Side-chain swaps in an antibody Fv against a PAS domain-containing protein

The target was a PAS domain-containing protein from Allisonella, possibly a single domain of it: MPAALVICEANYQGRILFANQDAEQLYGCKDTSSPWMGKRWVDMIAPEEIPRVLAAIKTYRNRHGTKDMNGEYPGPRRPISLHLIKADGSRRKVNTLGRIVYNQHYGKIMFVLMFES

The starting Fv, numbered sequentially along each chain, was: VH: QVQLQQSGAEVKKPGESLKISCEASGYTSTIYIIGWVRQMPGKGLEWMGIILMVSSDKRYSPPFQGQVTITADRSITTAYLEWSSLKASDTAMYYCARGELISKKNGIDPWGQGTLVTVSS VL: DIQMTQSPDSLAVSLGERATINCESSQTLYDEDEGRNALAWYQQKPGQPPKLLISWASTRASGVPDRFSGSGSGTSFTLTISSLQAEDVAVYYCQQSKKFPPTFGQGTRLEIK

Here is the predicted structure of the unmutated complex.
Amino acid sequence: MPAALVICEANYQGRILFANQDAEQLYGCKDTSSPWMGKRWVDMIAPEEIPRVLAAIKTYRNRHGTKDMNGEYPGPRRPISLHLIKADGSRRKVNTLGRIVYNQHYGKIMFVLMFES
Amino acid sequence: QVQLQQSGAEVKKPGESLKISCEASGYTSTIYIIGWVRQMPGKGLEWMGIILMVSSDKRYSPPFQGQVTITADRSITTAYLEWSSLKASDTAMYYCARGELISKKNGIDPWGQGTLVTVSS
Amino acid sequence: DIQMTQSPDSLAVSLGERATINCESSQTLYDEDEGRNALAWYQQKPGQPPKLLISWASTRASGVPDRFSGSGSGTSFTLTISSLQAEDVAVYYCQQSKKFPPTFGQGTRLEIK
């Protein structure tokens, strides 16, 4: 089963660059729409959880020199649980696994896999 | 084995529209960037902008914002560079180049062969 | 934007001799998260597209001969060709990728003396 994937800029209010169909379904949008366009990752999660998620991202970024053999920084070893704010305003609990990589055109970007437990 | 094939040279007059293309082949990944670089006659290289092929997200270097349009057709793995109204100062060689969103390098390789655009009265 | 300045604008070097091209940036290119400098070198032969030579200031791209080397950090970088060959006649460009938009130096024309 394909995993839900979001790619975004890895900064405080980074733009969502891509969300696959499975990620759009977790947000509860129609198959043909792209509700993530023009949004930042902070817009898509429960606002009270943002400080905790930012702390996790900051911890990840502060691990300088721990890149793997492919030149990529390791993500958290355990999923980070959070609540998505769906298109209808309701909440959905998901687990996320993130990885931050460098891109010469976007700077630090984050690949986020999402799944329900 | 990745190759970028650009459309052929163009001779145009000021005020005409133009759309040139960059077709990527030999790919197995859809998460990549096509960028456009201008080289005016006798001058250096200028980065114009990029497009993330998987989502059509795009970024322009400031001098080119509003001056050109970068688009893509994912079904044929082709990026485009478009002018709505050419100026004589648009005379230049235009290169496309490919980058991966996840890359071990901080440079761009490969490059297309270039498209010479000549705009004259 | 980060400004890139190369020196010299042109140089002539005898076959087999060392060629040195310098590149300076208006801001540091050292990326603390990567632990490397976000600088690339390109070679452009007449009538050809640019070709990547060096990434991350000092890492040779695949297929690039050992005579090409890059060094430097922060705001000052050098491309060295240890023993010039006839096929090295080209214009050489440095490029920063620390901040969008990427920017090139003005180029350095290398000729055989």
């Amino acid at each position: 089963m394909p995993a839900a994937l979001v790619i975004c800029e890895a900064n405080y209010q980074g733009r969502i660059l891509f969300a696959n169909q499975d990620a759009e379904q977790l947000y509860g949008c129609k198959d043909t729409s792209s509700p993530w366009m023009g949004k930042r990752w902070v817009d898509m999660i429960a606002p009270e959880e943002i400080p905790r998620v930012l702390a996790a991202i900051k911890t990840y970024r502060n691990r300088h020199g721990t890149k793997d053999m492919n030149g990529e920084y390791p993500g958290p070893r355990r999923p980070i649980s959070l609540h998505l704010i769906k298109a209808d305003g309701s909440r959905r609990k998901v687990n996320t696994l993130g990885r931050i990589v460098y891109n010469q055109h976007y700077g630090k970007i984050m690949f986020v896999l999402m799944f329900e437990s | 084995q990745v190759q970028l094939q650009q459309s052929g040279a163009e001779v145009k007059k000021p005020g005409e529209s133009l759309k040139i293309s960059c077709e990527a082949s030999g790919y197995t990944s859809t998460i990549y960037i096509i960028g456009w670089v201008r080289q005016m006659p006798g001058k250096g290289l200028e980065w114009m902008g990029i497009i993330l092929m998987v989502s059509s997200d795009k970024r322009y270097s400031p001098p080119f914002q509003g001056q050109v349009t970068i688009t893509a057709d994912r079904s044929i793995t082709t990026a485009y560079l478009e002018w709505s109204s050419l100026k004589a100062s648009d005379t230049a060689m235009y290169y496309c180049a490919r980058g991966e969103l996840i890359s071990k390098k901080n440079g761009i390789d490969p490059w297309g062969q270039g498209t010479l655009v000549t705009v004259s009265s | 934007d980060i400004q890139m300045t190369q020196s010299p604008d042109s140089l002539a070097v005898s076959l087999g001799e060392r060629a040195t091209i310098n590149c300076e940036s208006s801001q540091t290119l050292y990326d603390e998260d990567e632990g490397r400098n976000a600088l690339a070198w390109y070679q452009q032969k007449p009538g050809q597209p640019p070709k990547l030579l060096i990434s991350w200031a000092s890492t040779r791209a695949s297929g690039v001969p050992d005579r090409f080397s890059g060094s430097g950090s922060g705001t000052s970088f050098t491309l060295t060709i240890s023993s010039l060959q006839a096929e090295d006649v080209a214009v050489y460009y440095c490029q920063q990728s620390k901040k969008f938009p990427p920017t090139f130096g003005q180029g350095t024309r290398l000729e055989i003396k």

All structures and binding effects described here were predicted by computer; none was measured in a laboratory.

1. Swapping VH valine 54 to aspartate, VH asparagine 106 to tryptophan, VL aspartate 33 to glutamate and VL serine 97 to phenylalanine gave a large predicted loss. Originally, VH Val54 lay against target Phe18, VL Asp33 paired with target Arg61, and VL Ser97 hydrogen-bonded to target Tyr102. The variant could not be placed reliably, leaving the cause unclear. The starting design remained the baseline.

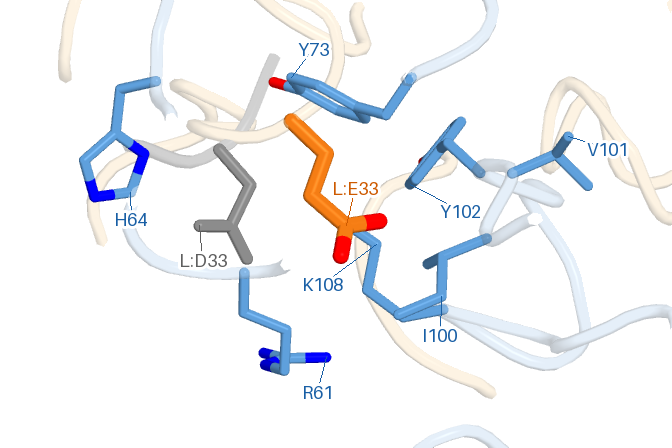
VL aspartate 33 to glutamate, overlaid on the baseline pose, with the old side chain gray, the new orange, and target residues including Arg61 and Lys108 blue. In every panel, a dashed line is a polar contact in that particular model; the text goes by what most predictions agree on, which may be fewer bonds.

2. Changing VH isoleucine 31 to leucine and VH glutamate 100 to lysine was predicted to be beneficial. VH Leu31 only grazed target Ile7, where isoleucine had packed, and VH Lys100 kept the backbone hydrogen bond to target Asn103. These contacts did not explain the gain. Both swaps entered the baseline.

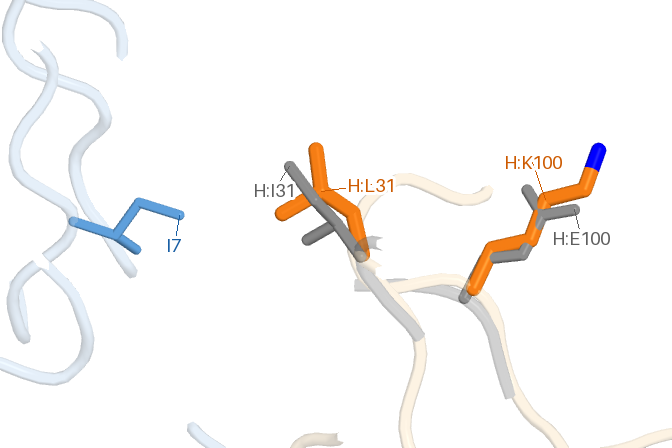
VH isoleucine 31 to leucine and glutamate 100 to lysine, with target Ile7.

3. With VH glycine 99 to glutamate and VH lysine 104 to aspartate, the design outperformed the baseline in silico. Glycine had made no steady contact, whereas VH Glu99 hydrogen-bonded to target Asn103 and Gln104, whose amides suit a carboxylate. This probably outweighed the loss of nearby backbone bonds to target Asn103 and of VH Lys104 packing against target Asn70. Both swaps were kept.

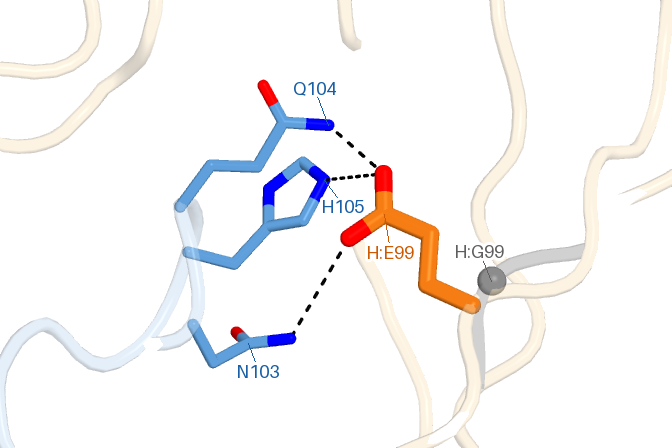
VH glycine 99 to glutamate, with target Asn103, Gln104 and His105.

4. Swapping VH isoleucine 102 to tyrosine and VL glutamate 34 to lysine made a poorer predicted binder. VH Tyr102 still met target Phe111. VL Lys34 lost a backbone hydrogen bond to target His64 and remained against target Lys108, where like charges may have repelled. Neither swap was kept.

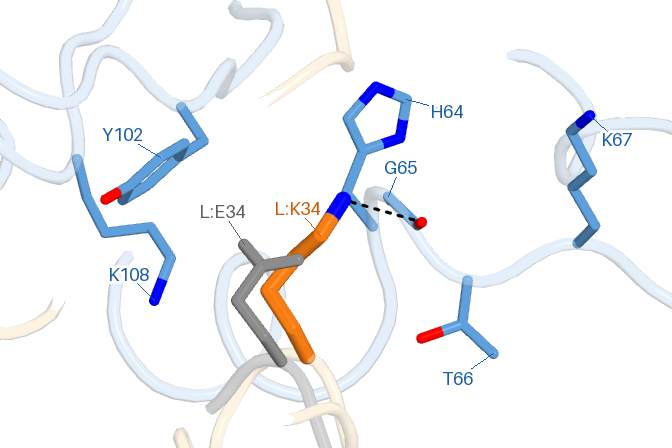
VL glutamate 34 to lysine, with target His64, Lys67 and Lys108.

5. This step combined VH lysine 100 to aspartate, isoleucine 102 to leucine, lysine 105 to glutamate and asparagine 106 to tyrosine, for a predicted gain. VH Glu105 formed a new salt bridge with target Lys67, and VH Tyr106 newly packed against target Tyr102. VH Leu102 retained contact with target Phe111, while VH Asp100 had no steady partner. The unchanged VH Asp104 also paired with target Arg63. Better charge matching plausibly helped, although no swap was isolated. All four joined the baseline.

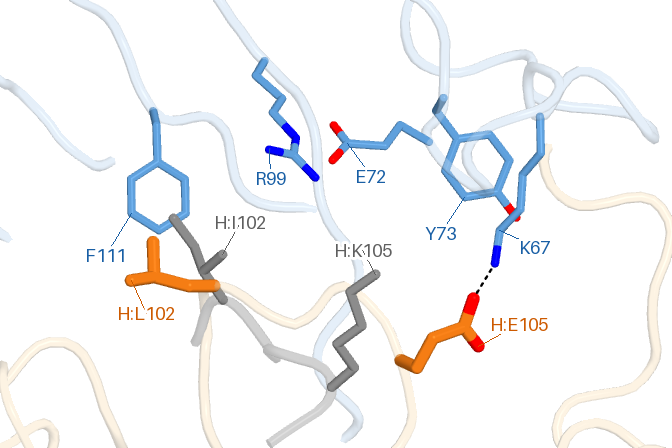
VH isoleucine 102 to leucine and lysine 105 to glutamate, with target Lys67 and Phe111.

6. VH glutamate 99 to histidine, together with VL aspartate 33 to asparagine, was predicted to be strongly deleterious. VH Glu99 had hydrogen-bonded to target Asn103, Gln104 and His105; histidine reached only Gln104. VL Asn33 preserved aspartate's shape but lost its salt bridges to target Arg61 and Lys108. Removing either carboxylate could have been costly, and the baseline stood.

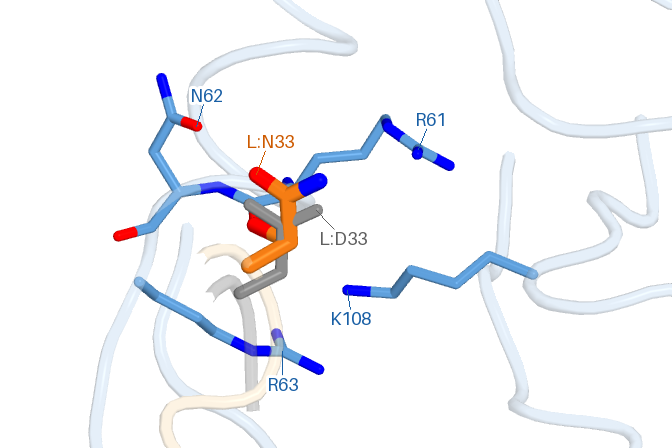
VL aspartate 33 to asparagine, with target Arg61 and Lys108.

7. A variant carrying VH glutamate 99 to asparagine, leucine 102 to isoleucine, glutamate 105 to tyrosine and tyrosine 106 to serine underperformed in silico. VH Ile102 still contacted target Phe111, but VH Asn99 hydrogen-bonded only to target Asn103. VH Tyr105 gave up the salt bridge to target Lys67, and the small VH Ser106 lost the packing against target Tyr102. These losses probably contributed, and the swaps were dropped.

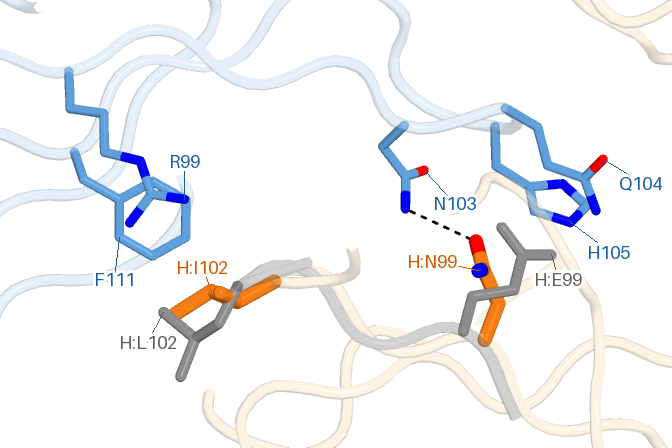
VH glutamate 99 to asparagine and leucine 102 to isoleucine, with target Asn103, His105 and Phe111.

8. Swapping VH leucine 31 to glutamate, VH serine 55 to proline, VL serine 97 to phenylalanine and VL phenylalanine 100 to lysine brought a large predicted loss. Replacing the serines removed hydrogen bonds from VH Ser55 to the target Leu17 backbone and from the VL Ser97 hydroxyl to target Tyr102. New contacts, including a salt bridge between VL Lys100 and target Glu9, apparently could not compensate. The baseline was retained.

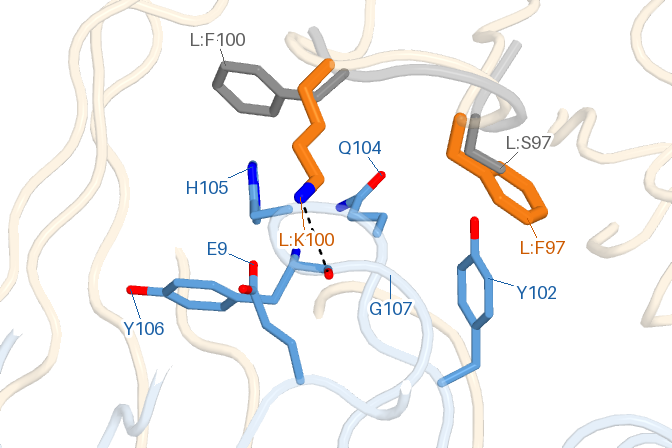
VL serine 97 to phenylalanine and phenylalanine 100 to lysine, with target Glu9, Tyr102 and His105.

9. With VH serine 55 to methionine, VH leucine 102 to lysine, VH tyrosine 106 to tryptophan and VL arginine 36 to tyrosine, the design was expected to be a much weaker binder. VH Met55 touched target Leu17 without serine's hydrogen bond, VH Lys102 brought a charge near the hydrophobic target Phe111, and VH Trp106 lost contact with target Tyr102. Any of these may have hurt, although VL Tyr36 gained packing against target His64 and Tyr102. Nothing was carried forward.

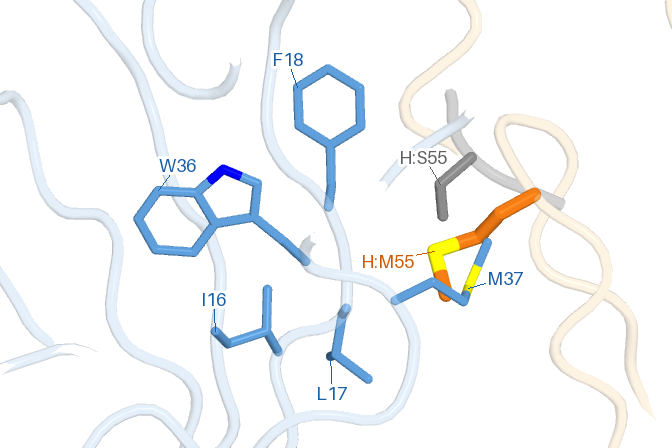
VH serine 55 to methionine, with target Leu17, Phe18 and Met37.

10. Changing VH glutamate 99 to threonine and VL arginine 36 to tryptophan was predicted to be deleterious. VL Trp36 removed a positive charge near target Arg63 and rested against target His64 and Tyr102. The shorter VH Thr99, however, hydrogen-bonded only to target Gln104, again suggesting that glutamate's reach and charge mattered. The baseline held.

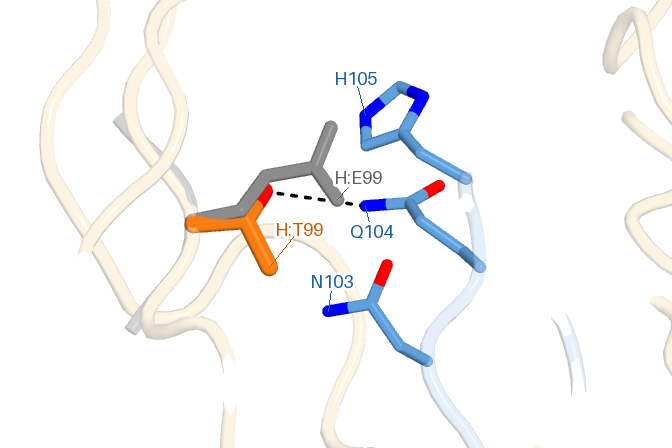
VH glutamate 99 to threonine, with target Asn103, Gln104 and His105.

11. VH isoleucine 33 to tryptophan and VH arginine 59 to aspartate yielded a far poorer predicted binder. Both original residues had packed against target Tyr106, and the arginine had hydrogen-bonded to the target His105 backbone. Aspartate might have seemed a better neighbour for target Arg15, but no dependable binding geometry emerged to show what either swap did. Both were discarded.

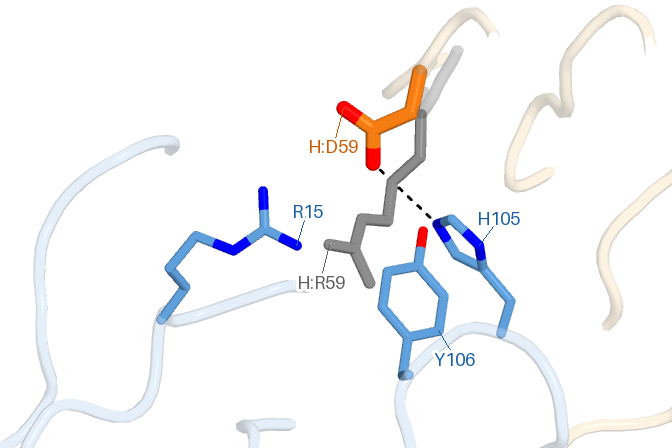
VH arginine 59 to aspartate, with target Arg15, His105 and Tyr106.

12. Swapping VL aspartate 33 to serine and VL arginine 36 to proline led to a predicted loss. VL Ser33 lacked the salt bridges to target Arg61 and Lys108, and neighbouring VL Asp31 and Glu34 lost theirs to target Lys108 and Arg63, respectively. Proline removed a like charge near target Arg63 but may also have distorted the loop. The baseline was unchanged.

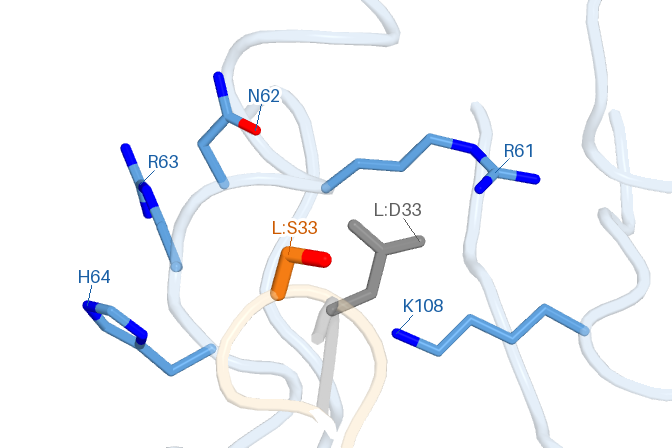
VL aspartate 33 to serine, with target Arg61, Arg63 and Lys108.

13. The combination of VH isoleucine 50 to valine and VL tyrosine 30 to tryptophan was predicted to be roughly neutral. The smaller VH Val50 preserved packing against target His105 and Tyr106. VL Tyr30 had only brushed target His64, so tryptophan's lack of steady contact probably cost little. Neither swap was adopted.

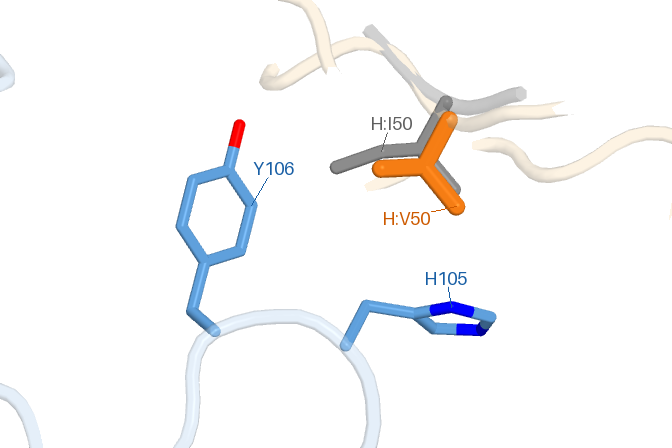
VH isoleucine 50 to valine, with target His105 and Tyr106.

14. With VL aspartate 33 to tyrosine, glycine 35 to aspartate, tryptophan 56 to tyrosine and phenylalanine 100 to tyrosine, the variant underperformed in silico. VL Tyr33 lay against target Arg61 and Lys108 but could not form salt bridges. VL Asp35 lost glycine's backbone bond to target His64, and VL Tyr56 no longer reached target Tyr102, while VL Tyr100 still met target His105. The cost may have been shared, and the baseline stayed.

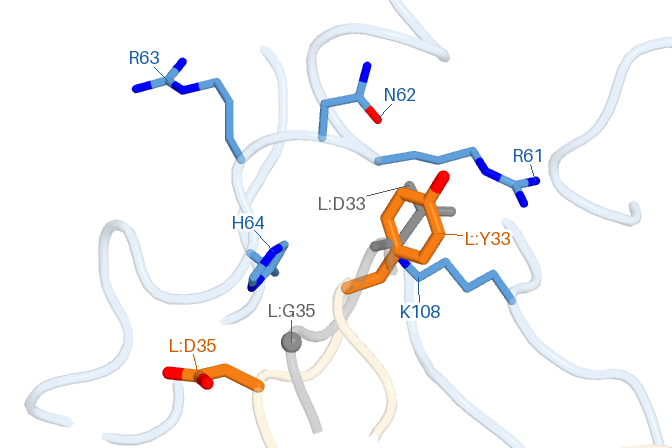
VL aspartate 33 to tyrosine and glycine 35 to aspartate, with target Arg61, His64 and Lys108.

15. This step combined VH isoleucine 50 to leucine, arginine 59 to glycine, leucine 102 to serine and aspartate 104 to asparagine, for a large predicted loss. VH Ile50 and Arg59 had engaged target His105 and Tyr106, VH Leu102 had covered target Phe111, and VH Asp104 had paired with target Arg63. Lost packing and charge were plausible causes, but the modelled complex was too uncertain to tell. The swaps were dropped.

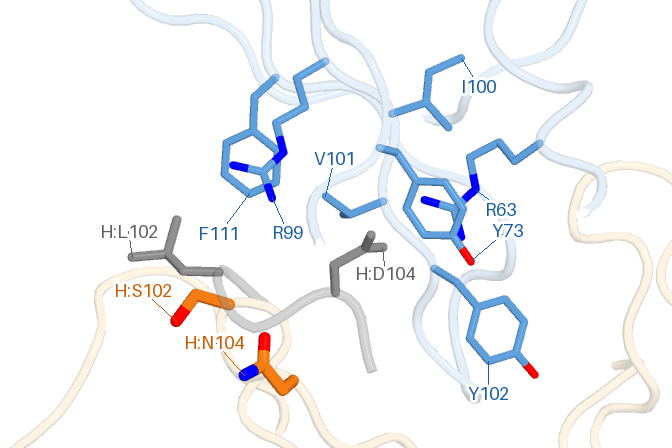
VH aspartate 104 to asparagine and leucine 102 to serine, overlaid on the baseline pose, with target Arg63, Tyr73 and Phe111.

16. After VH serine 55 to alanine and VH glutamate 99 to tyrosine, the design was expected to be a far weaker binder. Alanine lacked the hydroxyl that had bonded to target Leu17, and tyrosine put a bulky ring where a carboxylate had engaged target Asn103 through His105. With no reliable placement of the variant, both explanations remained tentative. Neither swap was kept.

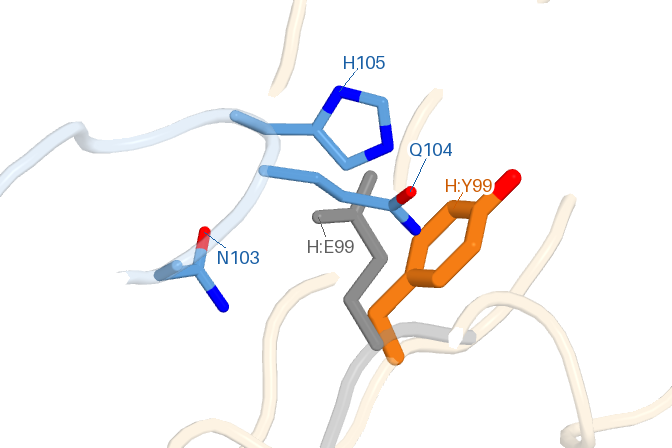
VH glutamate 99 to tyrosine, with target Asn103, Gln104 and His105.

The best design came from step 5 and was a far better predicted binder than the start. It carried VH Leu31, Glu99, Asp100, Leu102, Asp104, Glu105 and Tyr106, with VL unchanged: VH: QVQLQQSGAEVKKPGESLKISCEASGYTSTLYIIGWVRQMPGKGLEWMGIILMVSSDKRYSPPFQGQVTITADRSITTAYLEWSSLKASDTAMYYCAREDLLSDEYGIDPWGQGTLVTVSS VL: DIQMTQSPDSLAVSLGERATINCESSQTLYDEDEGRNALAWYQQKPGQPPKLLISWASTRASGVPDRFSGSGSGTSFTLTISSLQAEDVAVYYCQQSKKFPPTFGQGTRLEIK

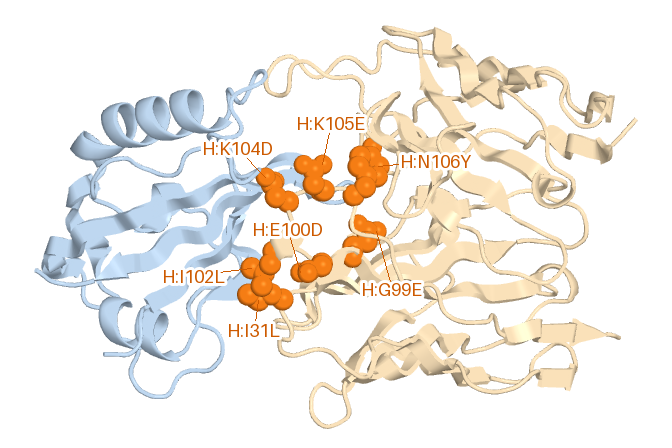
The final complex, with the target pale blue, the binder pale orange and side chains differing from the start as orange spheres.

The predictions favored acidic side chains facing the target's basic patch of Arg61, Arg63, Lys67 and Lys108, supplied by VL Asp31, Asp33 and Glu34 and by VH Asp104 and Glu105. They also favored glutamate at VH 99, hydrogen-bonding to target Asn103 through His105. Every variant replacing VH Glu99 or VL Asp33 underperformed in silico, though always alongside other swaps.

Around these polar contacts, the preferred design set aliphatic VH Leu101 and Leu102 against target Phe111, and aromatic VH Tyr106 and VL Trp56 against target Tyr102. VH Ile33, Ile50 and Arg59 held the target's His105 and Tyr106 region, with valine tolerated at VH 50. Small hydroxyl side chains at VH 55 and VL 97 bonded to target Leu17 and Tyr102, respectively. The predictions argued against replacing those serines or VH Arg59, neutralizing or reversing the acidic VL loop, and trading established hydrogen bonds and salt bridges for extra bulk.